# Reading a nanobody interface on a ribonuclease P protein

The target, the ribonuclease P protein component from Cytophagales (possibly one domain of it): MTDRRYTLSKNERLCGKKNIQELFNEGSSFYFFPFKVYYSFNKNKTEGDHCALFTVPKRLFSKAVDRNLLKRKIKEAYRLNKPQFYNIPTSRPINIAYIYTARKMLNYSDIESSMIRCQKKLADNILNAQNDEEKN

The starting binder, a 120-residue nanobody (VHH): QVKLQQSGGGLVQPGGSLRLSCAASESVSSNSSMGWYRQAPGNQRELVATILNNGIAYYADSVKGRFTISRDNAKNTVYLQMNNLEPGDTAVYYCNLNERYGGGKYSNYWGQGTQVTVSS

This is the structural model for those sequences.
């Protein structure tokens, strides 16, 4: 039996240019070094997986090998710590983007520590944003 | 089919305390959260507190510092300790079990509701 607590499947990856543009244009955001985090409720679904996007800007790391290594660290930190937020009750699935903002490649433990803080902040924000939306 | 049986609730004076319980009829998955919503007259349900299977809890801003949620996985039971109650906490409280399996699958179960009234 597959333990989905720690996986990051294709269904959990945010894709599609329109979906990504809507997240950045209309989503809420917060910052915990080294991440800028955007999030929004998926307007097109009432069920399904939360979806995440992980970005390492080319302007900060010109070599693709460095960006890919950093993305792998970020994705691993996300999937291993997913149980901190993934199953909070939501009226709709969430779209999330993690944008790396540091000029240097942080080690895994620093990335993971910040990811944990981001996931906890995200859960708090989603819970309270959902309550405000439902008041209407 | 999971059934949620709630207990607790009632009438209490401002500043008082109550404890709510909610027992699930079956073992719940590691992909679950249990928690409490509340609904006051004229309002929609709001999520009050939730606790994940690993024990991590999240609270609405309106109850932080006053309410504590806890979970006994061996008994499939969740508890809400409500301290320093205010008239604004008056509502019907509903237990919720939420399971997100991945692959687009989602389950959502509700208890029967219990009235909490905070009045002098």

The site centers on a target loop containing Tyr86, Asn87, Ile88 and Pro89. The nanobody's CDR1 approaches Asn87, CDR2 lies against Gln84 and Ile88, and CDR3 reaches toward a second target loop around Gly48 and His50. Framework residues meet the helix bearing the target's Leu127, Asn128 and Asn131. Numbering is sequential along each chain and follows no antibody scheme.

All structures and outcomes here are computed, a model's estimate of binding from the fit of the two surfaces, with nothing measured. Each candidate is made from the best design so far, the incumbent, and compared with it.

## CDR1 and CDR3 at the central loop

What does Val28Ala + Asn98Phe do, when the binder's Val28 in CDR1 has no lasting contact and its Asn98 in CDR3 rests on the target's Pro89? The candidate is a better predicted binder and becomes the incumbent. Ala28 stays out of contact, while Phe98 spreads across the target's Asn87, Ile88 and Pro89. An aromatic ring suits the nonpolar surfaces of isoleucine and proline, making it the likelier cause, though the two substitutions are not tested separately.

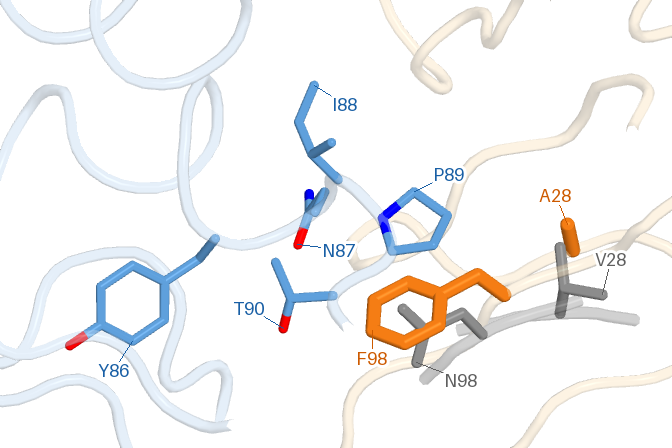
Asn98Phe + Val28Ala with the target's Tyr86 to Thr90, showing old side chains in gray, new ones in orange and target residues in blue. Here and below, any dashes link polar atoms that lie close in one sampled model; the discussion ignores those that don't recur across predictions.

In CDR1, the backbone of Ser30 now hydrogen-bonds to the target's Asn87. How does Ser30Ile fare? It ranks worse. Ile30 only grazes Asn87 and the bond is gone, perhaps because a branched side chain shifts the backbone.

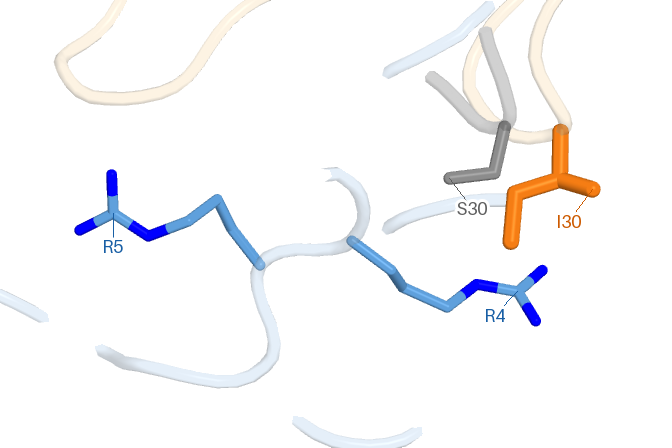
Ser30Ile with the target's Arg4 and Arg5.

Nearby, the binder's Ser33 hydrogen-bonds to the backbone of the target's Asn87. What if Ser33Ala removes its hydroxyl? The predicted effect is negative. Ala33 settles against the target's Pro89, and the binder's Asn31 loses contact with the target's Arg5. In this setting, the new packing apparently fails to repay those losses.

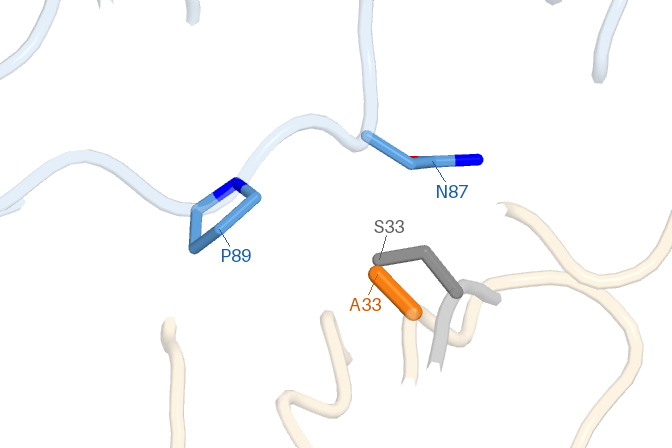
Ser33Ala with the target's Asn87 and Pro89.

## CDR2 beside Gln84 and Ile88

Leu52 in CDR2 lies against the target's Gln84, Asn87 and Ile88, while Gly103 in CDR3 brushes the target's Asp49. Where does Leu52Phe + Gly103Ser rank? Far lower. Phe52 keeps the same partners and Ser103 hydrogen-bonds to the target's Arg4 and Asp49, but the binder's Gly104 loses its backbone bond to the target's Gly48. The contacts do not explain so large a drop, and either substitution could be responsible.

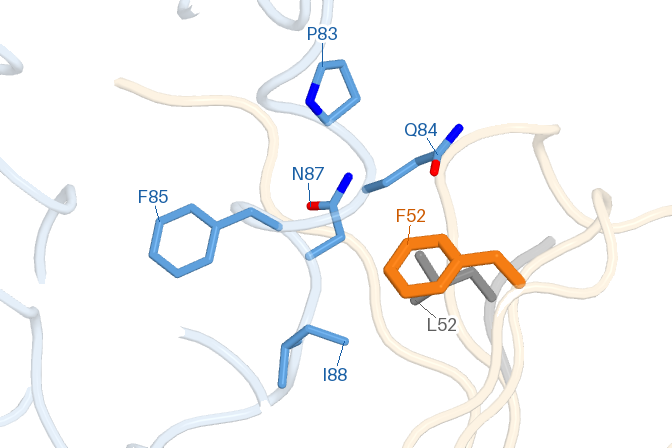
Leu52Phe with the target's Pro83, Gln84, Phe85, Asn87 and Ile88.

What about Ser32Gly + Leu52Ile, which changes that same leucine and a CDR1 serine that scarcely reaches the target's Asn87? This candidate is a poorer predicted binder. Gly32 remains marginal, and Ile52 holds only the target's Gln84, giving up Asn87 and Ile88. The lost packing is a plausible cause, though glycine may also loosen CDR1.

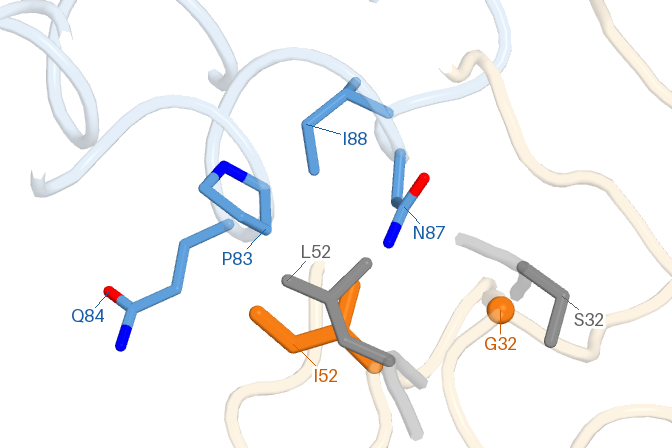
Leu52Ile + Ser32Gly with the target's Pro83, Gln84, Asn87 and Ile88.

How does Leu52Ile do alone, again replacing the leucine that spans the target's Gln84, Asn87 and Ile88? It ranks worse, so the glycine is not needed for a decline. Ile52 once more reaches only Gln84. Isoleucine has the same atoms as leucine but branches closer to the backbone, which suggests that shape matters here as well as hydrophobicity.

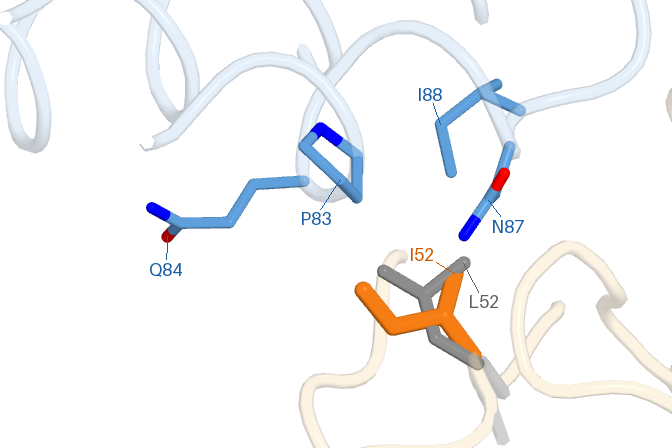
Leu52Ile with the target's Pro83, Gln84, Asn87 and Ile88.

## Along CDR3

Lys105 in CDR3 has no consistent partner on the target. Does Lys105Arg change anything? The ranking is about level, and the incumbent stays. Arg105 keeps the positive charge and finds no partner either. The binder's Gly104 loses its bond to the target's Gly48, evidently at little cost.

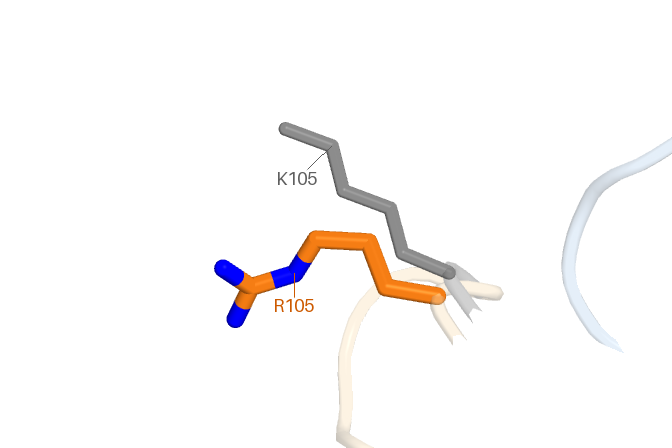
Lys105Arg, with no target residue near enough to be drawn.

Ile56 in CDR2 rests on the target's Gln84, and Phe98 covers the target's Asn87 to Pro89. What follows from Ile56Val + Phe98Pro? The candidate is far less likely to bind, by the model, which cannot place it reliably. Proline removes both the ring and a backbone NH, so it could disturb packing and CDR3 shape together, but a contribution from the shorter Val56 cannot be excluded.

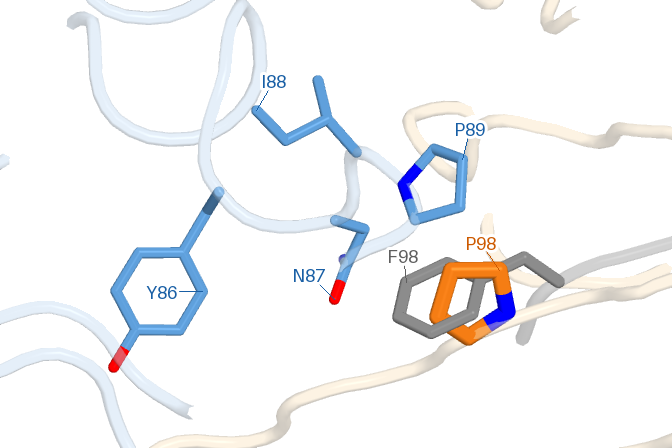
Phe98Pro with the target's Tyr86 to Pro89.

Farther along CDR3, Tyr106 hydrogen-bonds to the backbone of the target's Thr46 and leans on its Glu47. What is the effect of Tyr106Thr? The predicted effect is positive, and this becomes the incumbent. Thr106 hardly touches Glu47, but the binder's Arg100 gains a hydrogen bond to the target's Gly48 backbone and packs against its His50. Removing the large ring may let CDR3 seat the arginine better.

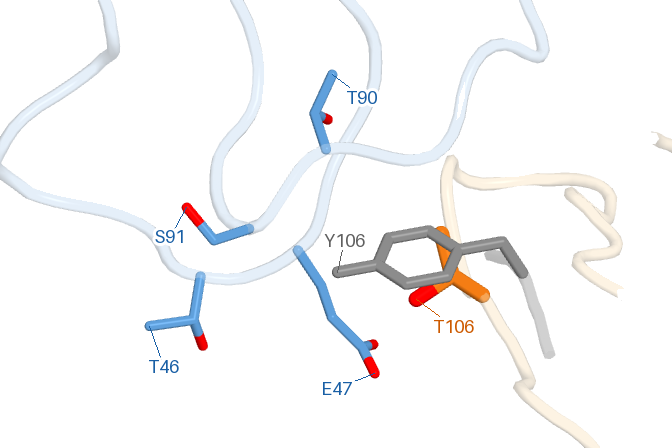
Tyr106Thr with the target's Thr46, Glu47, Thr90 and Ser91.

The binder's Ser33 still bonds to the target's Asn87 backbone, and Phe98 still covers Asn87 to Pro89. How does Ser33Thr + Phe98Val compare? It ranks far worse, with no dependable binding arrangement to inspect. Valine probably cannot span the surface that phenylalanine covers, although the extra methyl of Thr33 may contribute.

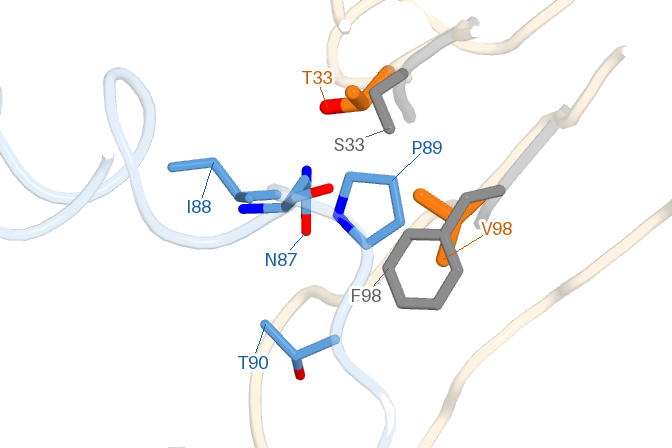
Phe98Val + Ser33Thr with the target's Asn87 to Thr90.

## The CDR2 strands and the rim

Thr50 in CDR2 sits on the target's Pro89, and the binder's Tyr59 skims the target's Asp124, Leu127 and Asn128. What does Thr50Ile + Tyr59Thr bring? A poorer predicted binder. Ile50 adds contact with the target's Leu127, while Thr59 has no steady partner. Meanwhile the binder's Leu52 moves from Ile88 to Asn87, and its Arg100 loses the Gly48 bond and His50 packing. Bulk at position 50 may displace the binder, though the pair leaves that uncertain.

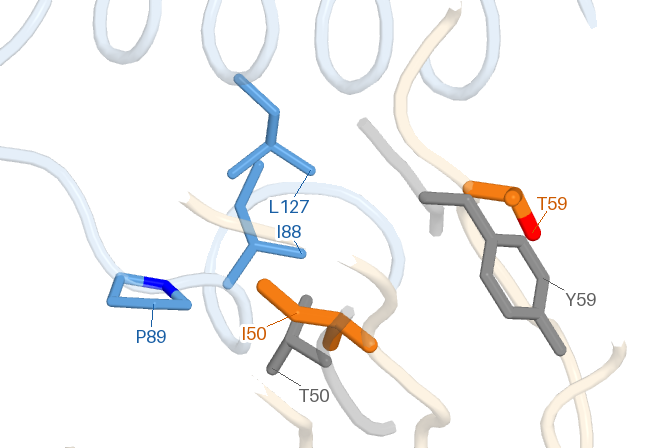
Thr50Ile + Tyr59Thr with the target's Ile88, Pro89 and Leu127.

Ser32 in CDR1 has only slight contact with the target's Asn87. What happens with Ser32Asn? The prediction is essentially unchanged, so serine stays. Asn32 is just as peripheral, and the longer polar side chain seems to find nothing useful.

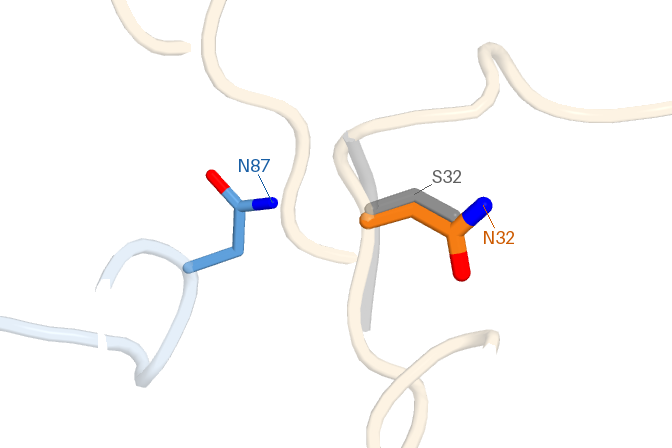
Ser32Asn with the target's Asn87.

With the binder's Thr50 on the target's Pro89 and its Lys105 now grazing the target's Glu47, where does Thr50Met + Lys105Arg land? It ranks lower. Met50 reaches the target's Ile88, Pro89 and Leu127, while Arg105 has no lasting contact. The binder's Leu52 and Arg100 lose the same contacts as with Ile50. Since Lys105Arg alone was neutral on an earlier incumbent, the likelier culprit is a larger residue 50 that gains contacts at the expense of others.

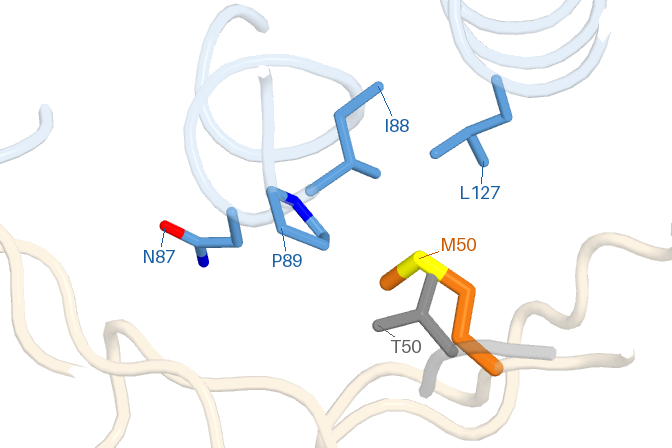
Thr50Met with the target's Asn87, Ile88, Pro89 and Leu127.

How does Tyr59Leu fare, replacing the binder tyrosine that skims the target's Asp124, Leu127 and Asn128? It ranks about the same and is not carried forward. Leu59 just brushes Leu127. The ring appears dispensable, which adds to the suspicion that Ile50 caused the decline in Thr50Ile + Tyr59Thr.

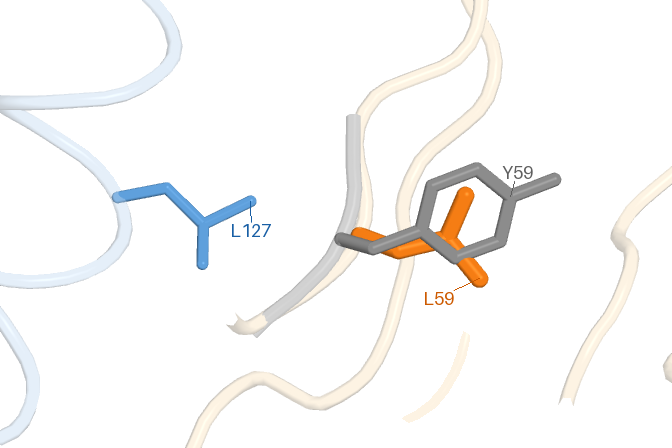
Tyr59Leu with the target's Leu127.

Thr106 in CDR3 is at the very edge of contact with the target's Glu47. Does Thr106Asn move the prediction? Not appreciably, and threonine stays. Asn106 packs against Glu47 and hydrogen-bonds to it through its own backbone, yet gains no rank. Both compact residues serve, consistent with the idea that shedding the tyrosine's bulk is what helps.

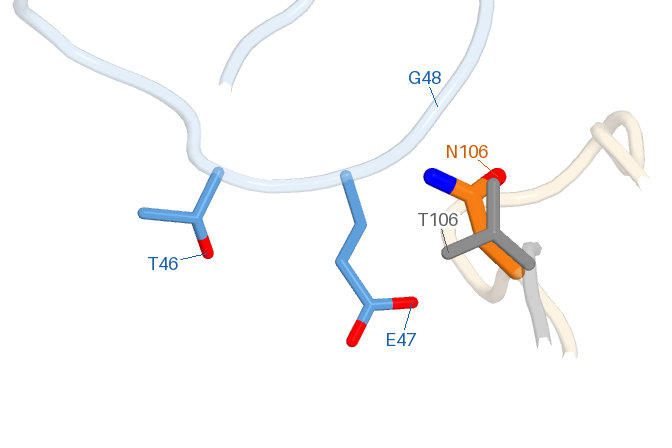
Thr106Asn with the target's Thr46, Glu47 and Gly48.

## Around Tyr86, Asn87 and Ile88

The binder's Ser33 continues to bond to the target's Asn87 backbone. What does Ser33Ala do on the incumbent carrying Thr106? It ranks higher and becomes the incumbent. Ala33 only lightly touches the target's Asn87 and Pro89, but hydrogen bonds appear elsewhere: from the binder's Asn31 to Asn87, from its Asn54 to the Pro83 backbone, and from its Tyr59 backbone to Asn128.

The same substitution ranked worse earlier, and the two backgrounds differ only at position 106. Perhaps the reseated CDR3 allows a small adjustment in which other bonds replace the serine's.

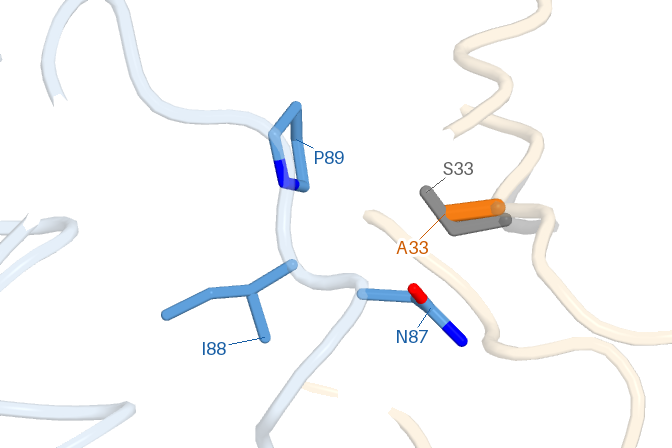
Ser33Ala with the target's Asn87, Ile88 and Pro89.

Arg100 in CDR3 hydrogen-bonds to the target's Gly48 backbone and His50, and lies against its His50 and Tyr86. What is the result of Arg100Ser? The candidate is a far poorer predicted binder. Ser100 holds no steady contact, and the binder's Ser30, Asn31 and Thr50 lose contacts too. Arginine's length and hydrogen-bonding tip probably bridge the two target loops and steady the wider interface.

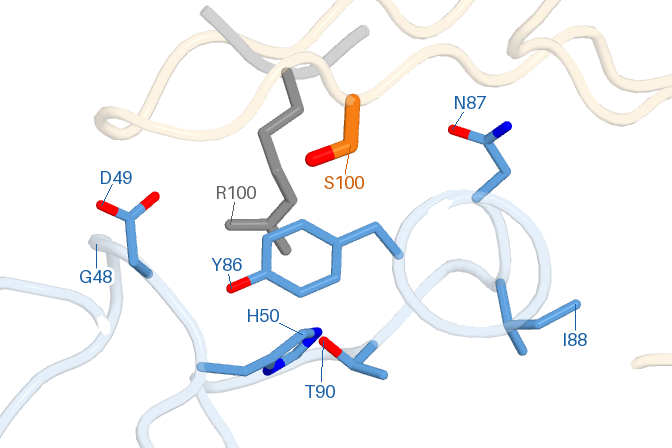
Arg100Ser with the target's Gly48, Asp49, His50, Tyr86, Asn87, Ile88 and Thr90.

The binder's Leu52 now packs against the target's Ile88. How does Leu52Arg rank? Far worse, and the model finds no convincing way to dock it. A long, charged side chain is presumably costly to bury against isoleucine, and the target's nearby Lys120 may repel it.

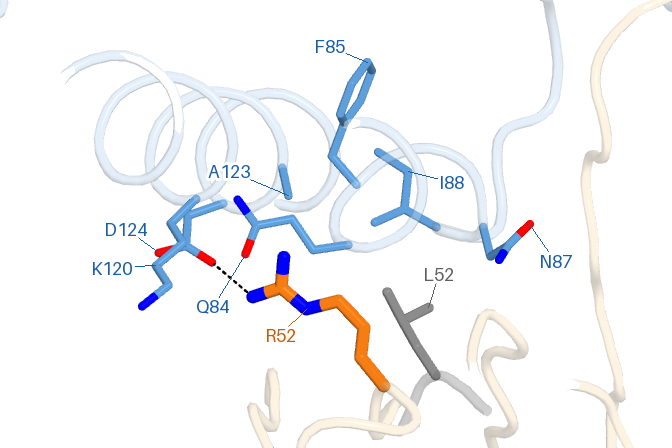
Leu52Arg with the target's Gln84, Ile88, Lys120, Ala123 and Asp124 among the residues drawn.

## What this target wants

The best design carries Val28Ala + Ser33Ala + Asn98Phe + Tyr106Thr. It ranks far higher than the start, and the model is confident in its interface.

Its sequence: QVKLQQSGGGLVQPGGSLRLSCAASESASSNSAMGWYRQAPGNQRELVATILNNGIAYYADSVKGRFTISRDNAKNTVYLQMNNLEPGDTAVYYCNLFERYGGGKTSNYWGQGTQVTVSS

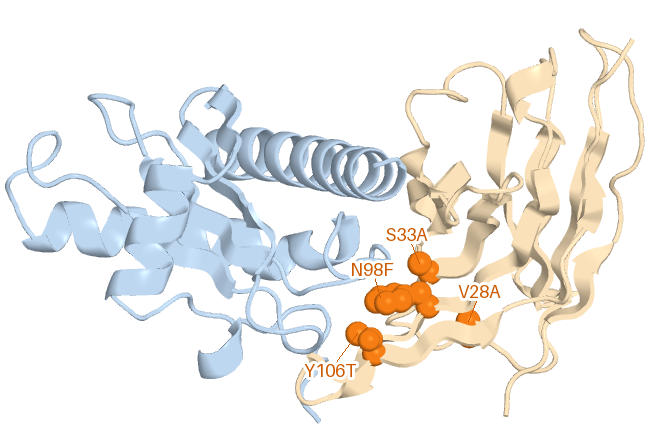
The whole final complex, with the target in pale blue, the binder in pale orange and side chains that differ from the start as orange spheres.

The predictions favor a snug, largely nonpolar cover for the target's Asn87 to Pro89, with phenylalanine at binder position 98, leucine at 52 and a modest threonine at 50. Phe98 is supported only by paired substitutions, whereas Leu52 outranks isoleucine and arginine in single swaps. They also favor arginine at 100, linking the target's Gly48, His50 and Tyr86.

Around that core, the model prefers small side chains: serine at binder position 30, threonine or asparagine at 106, and alanine at 33, the last only after Tyr106 is replaced. Positions 32, 59 and 105 tolerate the single swaps tried. The binder's Tyr58 and Asp61 meet the target helix from Lys120 to Asn128, and its Lys64 forms a salt bridge with the target's Asp124, but none of the three is varied, so their importance is untested.

The predictions argue against added bulk at binder position 50, charge or a changed shape at 52, loss of the ring at 98 and shortening residue 100. Extra contacts at a substituted position do not reliably raise predicted binding, so judge each substitution by its effect on the whole interface.